Interviewer: The target is methylated-DNA--protein-cysteine methyltransferase from Methanocaldococcus jannaschii: MIIQIEEYFIGMIFKGNQLVRNTIPLRREEIFNFMDGEVVSNPEDEHLKVAEIILKLYFAEIDDKKVRELISYKLEVPEFTKKVLDIVKDIEFGKTLTYGDIAKKLNTSPRAVGMALKRNPLPLIIPCHRVVAKNSLGGYSYGLDKKKFILERERLNMVSFKFNKVY

The starting nanobody, numbered sequentially along its chain, is: DVQLVESGGGLVQPGGSLRLSCAASGFTFSSYYMGWFRQAPGKEREFIGSINESGSSTFYAVSEKGRFTISRDNSKNTLYLQMNSLRPEDTAVYYCAAWQTVDNELTDYWGQGTLVTVSS

Predicted starting complex, target first:
């Protein structure tokens, strides 16, 4: 399903009440490159809440650790990808690891880590955007301008998380 | 010694405007993110907005969007807050803050604040 909030379109796939795949918030001309589906005109409250949470994550207005406690989701990926994404879940808001940092922890190559990150079905919820190369942003399935935007929002909001109880 | 010194606070009538300044010293100003916070009597500290190192990107709390503008002048080591259409609920002590992350370690500095009173 695709839910529109203002100018943003958020794609989501559920199995029962569990989120199994989402997009980041995207413009109309972008969303159908990443997910097929109908734009829902009157979404169920449960689905609208998940879309709103994904939009808040995109603007770095909510902590991904809290979102993983609030949203019912299921991570269906190969075992190696799951190991990579488990490390990614522990990267704190506003911080980064390199592909090499994760590769060391798993006794693998940075290239293998990068390939696993491309398979992340739950972007923002599992913050793969926080994995960068040593001297560059590296890659991102939605493009480096989106990766840069998300990382910048997190840095702009790092201190506000200490003082804003809504987050 | 790091110092952030806010100025430009005072008494202003509802609907008025005020420009706050934050003069910074003791650190490389252009390497830090900057932001404005406020605290009304008996309330918790509230985020207003923030600005990146170059001033090219800003973020505002939803409630403040459209009335307040954050800017910086790195040649003067100064952060600004332009406040328009002021309301009595904007009465607070206004603080500037600076932060940086090096090797995933957050360093943050705070000013002592400047009082803004919006009253007829």
């Amino acid at each position: 399903m695709i839910i529109q909030i203002e100018e943003y379109f958020i794609g989501m796939i559920f199995k029962g009440n569990q989120l199994v795949r989402n997009t980041i918030p995207l413009r109309r001309e972008e969303i159908f490159n990443f997910m097929d589906g109908e734009v829902v005109s009157n979404p169920e409250d449960e689905h609208l809440k998940v879309a709103e949470i994904i939009l808040k994550l995109y603007f770095a207005e909510i902590d991904d650790k809290k979102v993983r406690e609030l949203i019912s989701y299921k991570l269906e990926v190969p075992e190696f990808t799951k190991k990579v994404l488990d490390i990614v879940k522990d990267i704190e808001f506003g911080k980064t690891l390199t592909y090499g940092d994760i590769a060391k922890k798993l006794n693998t190559s940075p290239r293998a880590v990068g390939m696993a990150l491309k398979r992340n079905p739950l972007p923002l919820i599992i913050p793969c955007h926080r994995v960068v190369a040593k001297n560059s942003l590296g890659g991102y399935s939605y493009g480096l301008d989106k990766k840069k935007f998300i990382l910048e929002r997190e840095r702009l909001n790092m201190v506000s998380f200490k003082f804003n109880k809504v987050y | 010694d790091v110092q952030l010194v806010e100025s430009g606070g005072g008494l202003v009538q509802p609907g008025g405007s005020l420009r706050l300044s934050c003069a910074a010293s003791g650190f490389t100003f252009s390497s830090y993110y900057m932001g404005w916070f406020r605290q009304a009597p008996g309330k918790e500290r509230e985020f207003i907005g923030s600005i990146n190192e170059s001033g090219s990107s800003t973020f505002y709390a939803v409630s403040e969007k459209g009335r307040f503008t954050i800017s910086r002048d790195n040649s003067k080591n100064t952060l600004y807050l332009q406040m328009n259409s002021l309301r009595p609920e904007d009465t607070a002590v206004y603080y500037c803050a600076a932060w940086q992350t090096v090797d995933n370690e957050l360093t943050d500095y705070w000013g002592q604040g400047t009082l803004v009173t919006v009253s007829s």

Designer: All structures and binding outcomes here are computed, not measured.

Interviewer: What does N52S do in the binder's CDR2?

Designer: N52 hydrogen-bonds to target E152 and rests against it. Predicted binding is weaker with serine, which only grazes target E152 and L156. It is probably too short to keep that bond, although binder S57 picks one up.

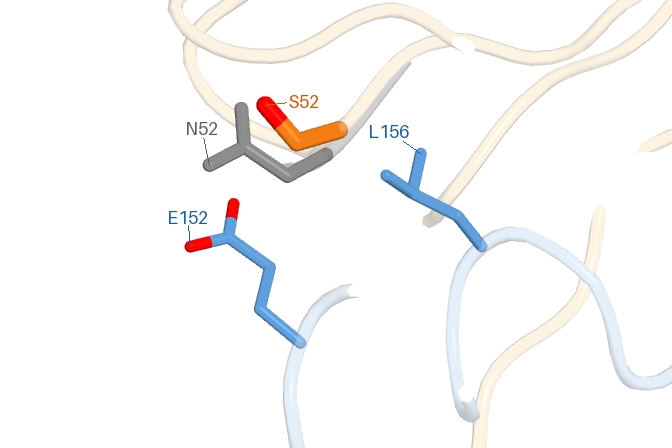
N52S is shown with target E152 and L156, the old side chain gray, the new one orange and target residues blue. Throughout, dashed lines are the polar contacts of just the one model drawn; only those that persist from model to model count as bonds in the text.

Interviewer: And L106V, in CDR3?

Designer: L106 lies against target M158 and V159. The substitution is predicted to be neutral, so the parent stays. Valine makes little contact, but binder W99 now meets M158, which may compensate.

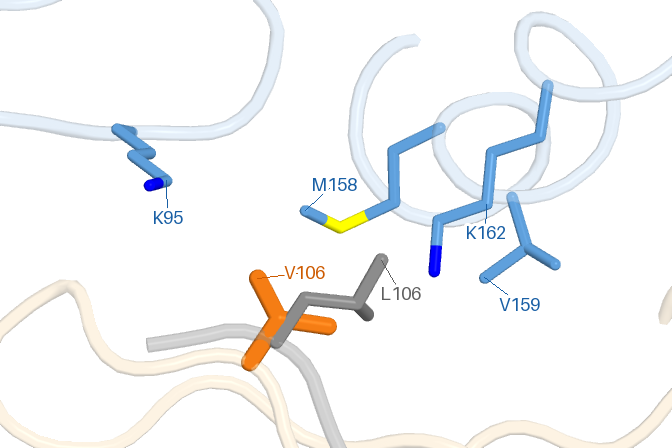
L106V is shown with target K95, M158, V159 and K162.

Interviewer: What about I51W, in CDR2?

Designer: I51 only brushes target L156. This candidate is a far poorer predicted binder, with no reliable placement on the target. The bulky ring may disturb the neighbouring binder residues S50 and N52.

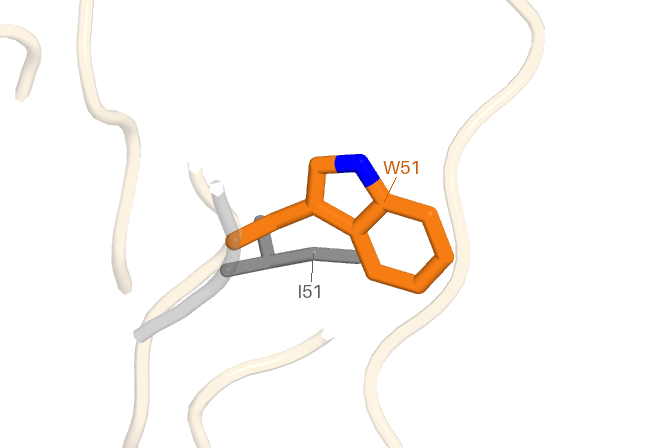
I51W is shown with the old binder laid onto the new pose.

Interviewer: How does S57Y fare in the same loop?

Designer: S57 has marginal contact with target E152, R153 and L156. Predicted binding is about the same, and the parent stays. Tyrosine reaches target F149, but binder N52 and Y33 lose contacts with E152, so gain and loss may cancel.

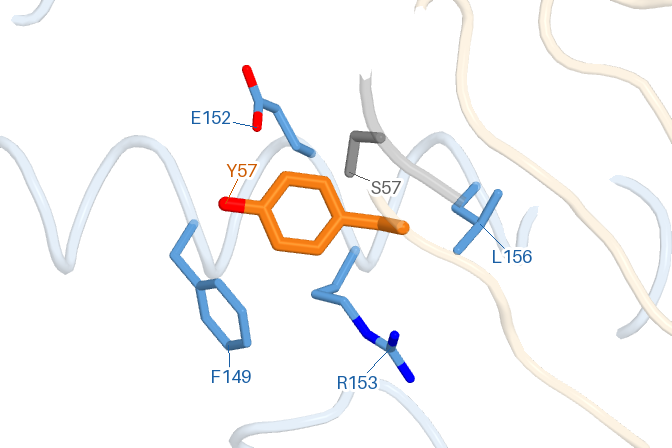
S57Y is shown with target F149, E152, R153 and L156.

Interviewer: What happens with I51F?

Designer: It replaces the isoleucine that skims target L156, and is predicted to be strongly deleterious. No dependable binding arrangement emerges. Both aromatic substitutions suggest that this position lacks room for a ring.

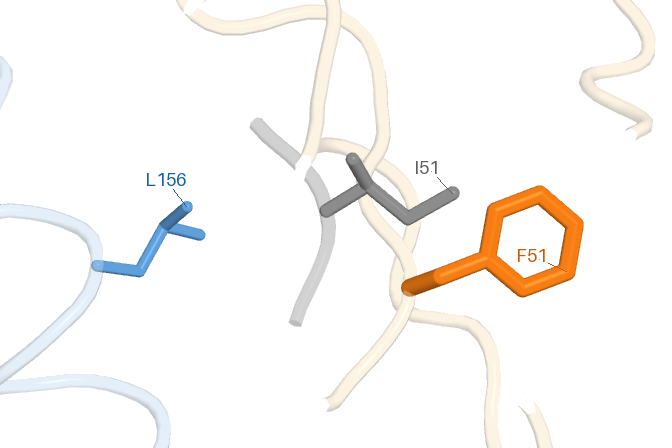
I51F is shown with target L156.

Interviewer: And L106F?

Designer: The leucine contacts target M158 and V159. With phenylalanine, predicted binding is far weaker and the complex is uncertain. Since valine is tolerated, the site seems to accept a smaller aliphatic group more readily than a large, rigid ring.

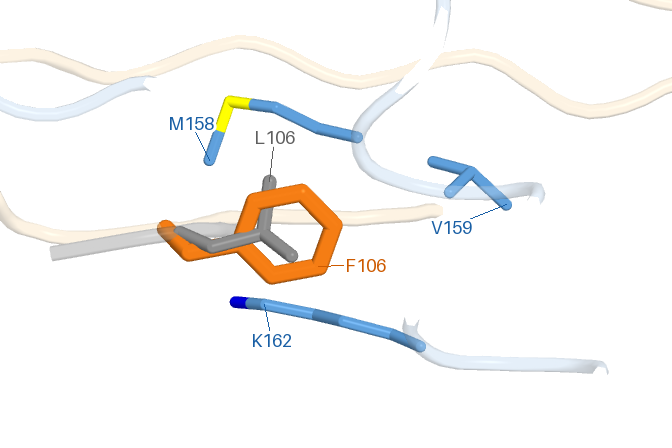
L106F is shown with target M158, V159 and K162.

Interviewer: What does N104Q do in CDR3?

Designer: N104 leans on K95 in a target loop, hydrogen-bonds to it through its own backbone, and also bonds to the backbone of target T96. The candidate is a poorer predicted binder. Glutamine keeps both bonds and shifts its packing to target L97, so the contacts offer no clear explanation.

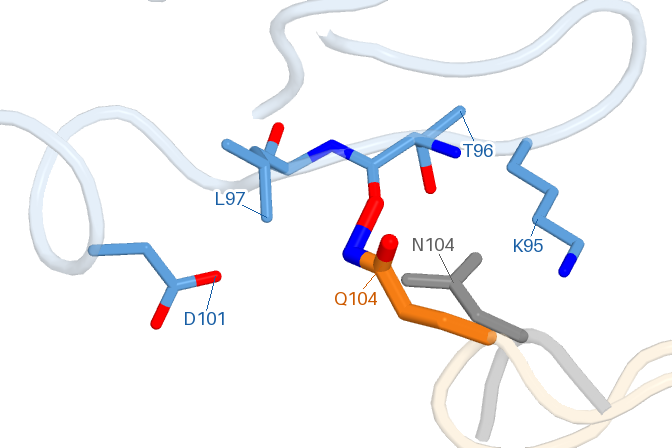
N104Q is shown with target K95, T96, L97 and D101.

Interviewer: How about S57F?

Designer: The parent's serine hardly reaches target E152, R153 and L156. Phenylalanine is predicted to be strongly deleterious, leaving no trustworthy pose. Size alone cannot explain this, because tyrosine is tolerated. Perhaps its hydroxyl suits these polar surroundings better than a bare ring.

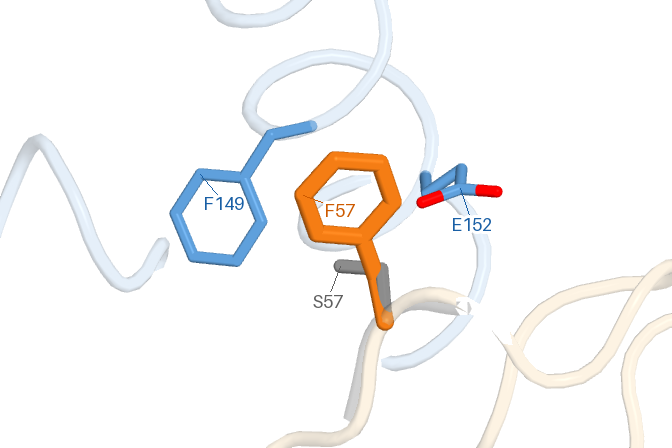
S57F is shown with target F149 and E152, the old binder laid onto the new pose.

Interviewer: And S57R?

Designer: Replacing that same lightly engaged serine makes predicted binding weaker. Arginine lies against target E152 without forming a salt bridge, while binder Y33, S50 and N52 lose packing. It may crowd its neighbours without gaining much from its charge.

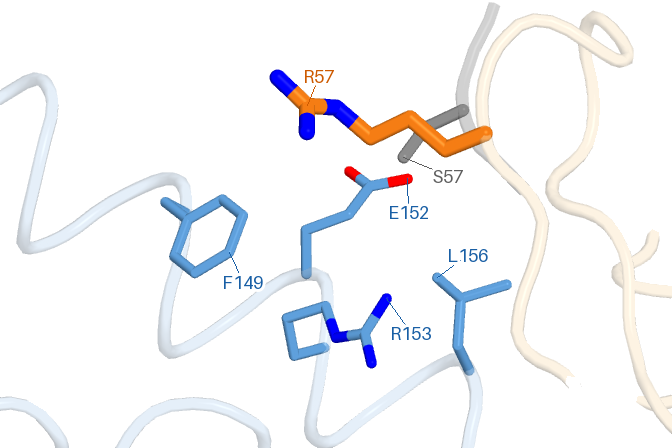
S57R is shown with target F149, E152, R153 and L156.

Interviewer: What about Y33Q, in CDR1?

Designer: Y33 hydrogen-bonds to target E152 and lies across E152, R155 and L156. The substitution is predicted to be deleterious. Glutamine touches only E152, the binder shifts, and its S50 loses a bond to the target backbone. The broad ring probably helps seat the binder on the helix.

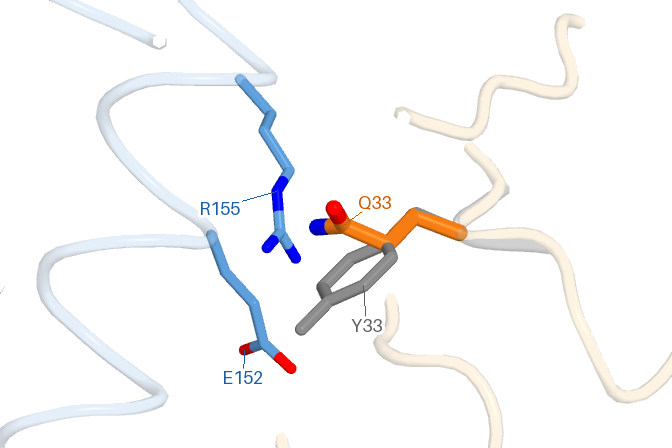
Y33Q is shown with target E152 and R155, the old binder laid onto the new pose.

Interviewer: How does W99V fare in CDR3?

Designer: W99 hydrogen-bonds to the backbone of target R155 and covers L156 and V159. Predicted binding is far weaker, and the binder cannot be placed with confidence. Valine offers neither the broad surface nor the ring NH donor, which likely explains the loss.

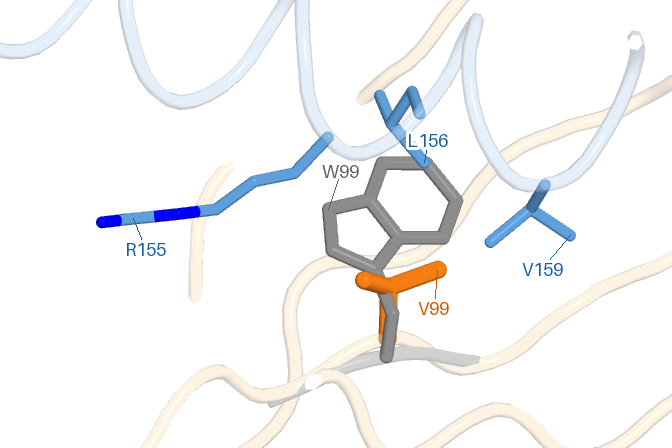
W99V is shown with target R155, L156 and V159, the old binder laid onto the new pose.

Interviewer: And S50Q, in CDR2?

Designer: S50 sits against target L156 and hydrogen-bonds to its backbone. This is a much poorer predicted binder, without a reliable pose. Glutamine can form hydrogen bonds too, but is probably too long for so close an approach.

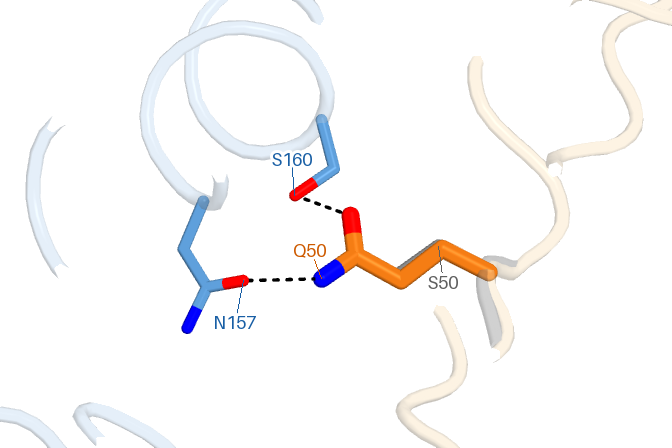
S50Q is shown with target N157 and S160, the old binder laid onto the new pose.

Interviewer: What does T101V do in CDR3?

Designer: T101 just grazes target M158. Predicted binding is stronger, and this candidate becomes the parent. Valine nestles against target R155 and M158. Exchanging a hydroxyl for a methyl at nearly the same size likely suits methionine and the nonpolar stem of arginine.

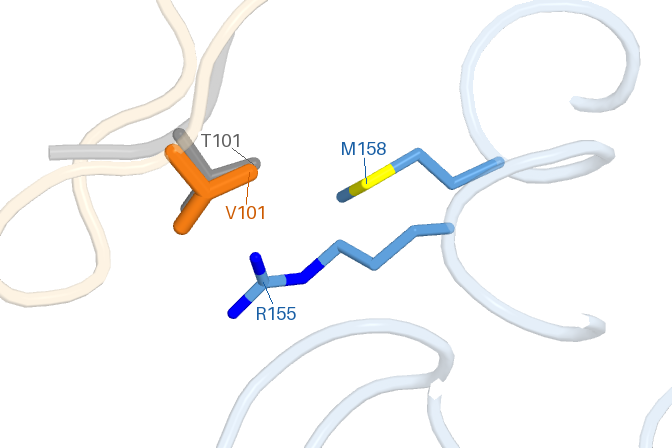
T101V is shown with target R155 and M158.

Interviewer: What happens with N104D?

Designer: N104 bonds to target K95 and the T96 backbone. Aspartate is predicted to be deleterious. It keeps the K95 contacts but loses the T96 bond, plausibly because it lacks the amide donor, and binder Y33 and V101 also lose contacts. Taken with glutamine, this suggests that both the amide and its reach matter.

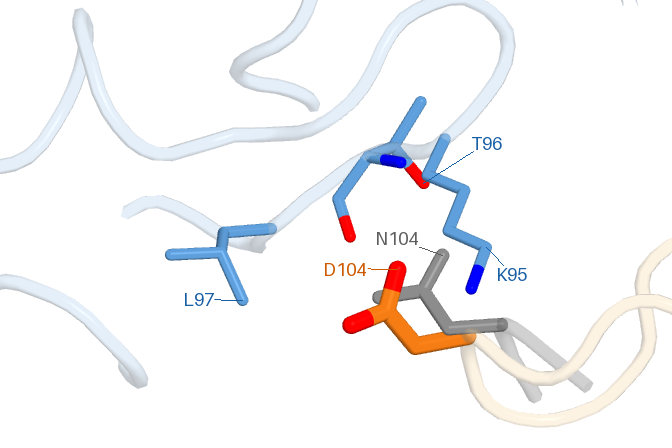
N104D is shown with target K95, T96 and L97.

Interviewer: And S50W?

Designer: This replaces the serine bonded to the backbone of target L156. Predicted binding is far weaker, with no convincing placement. As with glutamine, the likely problem is too much side chain for the space.

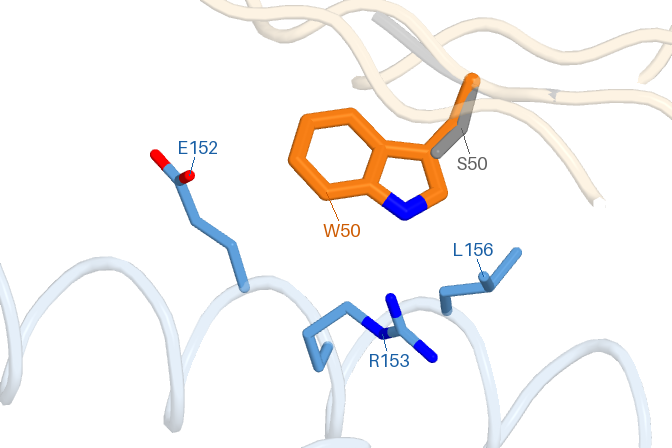
S50W is shown with target E152, R153 and L156, the old binder laid onto the new pose.

Interviewer: How about D108E, in CDR3?

Designer: D108 forms a salt bridge with target K162. The substitution is predicted to be slightly beneficial and joins T101V in the parent. Glutamate makes the same bridge, so the contacts don't explain the gain, though extra length might ease the geometry.

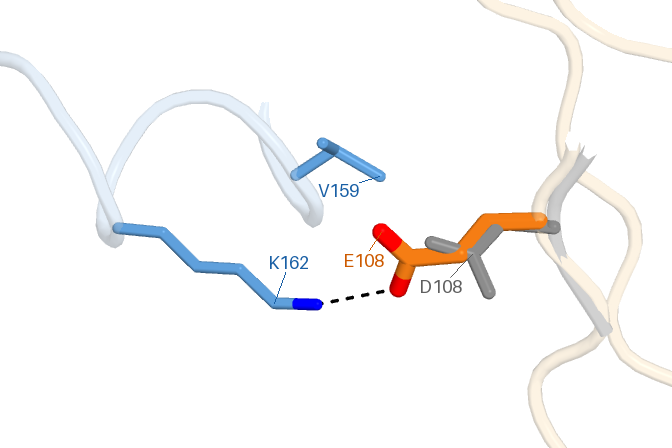
D108E is shown with target V159 and K162.

Interviewer: What does F59S do in CDR2?

Designer: Binder F59 rests on target E61, R153 and N157. The candidate is a better predicted binder and becomes the parent. Serine hydrogen-bonds to R153 and N157 and contacts target L156. This largely polar patch seems to prefer a small hydrogen-bonding partner to a hydrophobic ring.

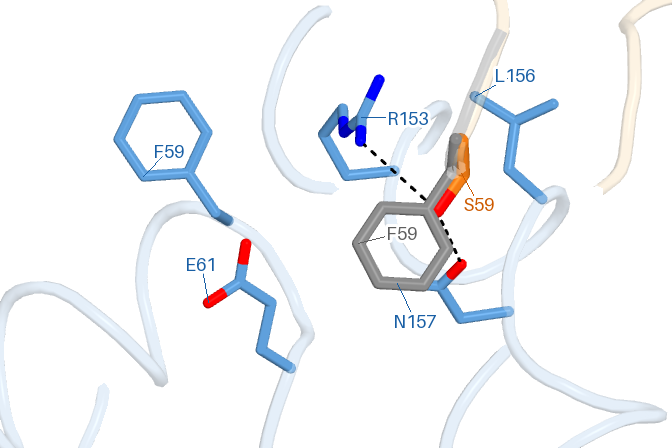
Binder F59S is shown with the target's own F59, E61, R153, L156 and N157.

Interviewer: Which design is best overall?

Designer: The one carrying T101V, D108E and F59S. It is a far better predicted binder than the start, with a confidently modelled interface. Its sequence is: DVQLVESGGGLVQPGGSLRLSCAASGFTFSSYYMGWFRQAPGKEREFIGSINESGSSTSYAVSEKGRFTISRDNSKNTLYLQMNSLRPEDTAVYYCAAWQVVDNELTEYWGQGTLVTVSS

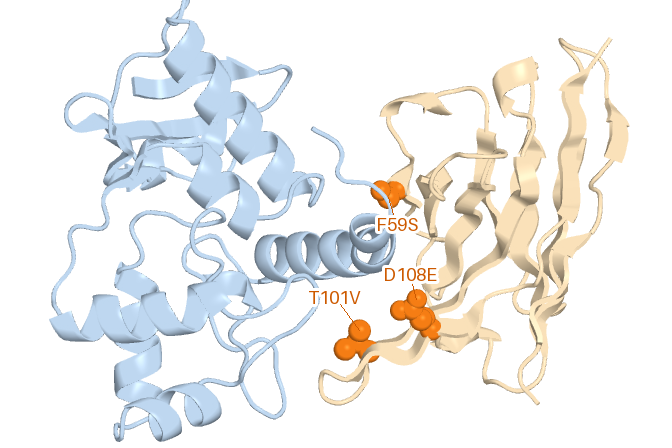
The whole final complex is shown with the target pale blue, the binder pale orange and the side chains changed by T101V, D108E and F59S as orange spheres.

Interviewer: What does this target want from a binder?

Designer: The predictions favor nonpolar cover along the target's helical stretch from R155 to F163. Binder Y33 and W99 supply broad aromatic surfaces, while V101 and L106 put aliphatic groups on target M158, with valine also tolerated at 106. Framework F37, R45, F47 and W110 together cover target V159, S160 and F163, though no substitution tests them.

Around that core, they favor polar partners of the right length: binder S50 for the target's L156 backbone, N52 for E152, S59 for R153 and N157, N104 for the K95–T96 loop, and an acid at 108, marginally better as glutamate, for K162. Binder E53 remains near the like-charged target E152, with an untested effect.

They disfavor aromatic rings at binder positions 51 and 106, larger residues at 50, phenylalanine or arginine at 57, losing the rings at 33 and 99, and the replacements tried for the asparagines at 52 and 104.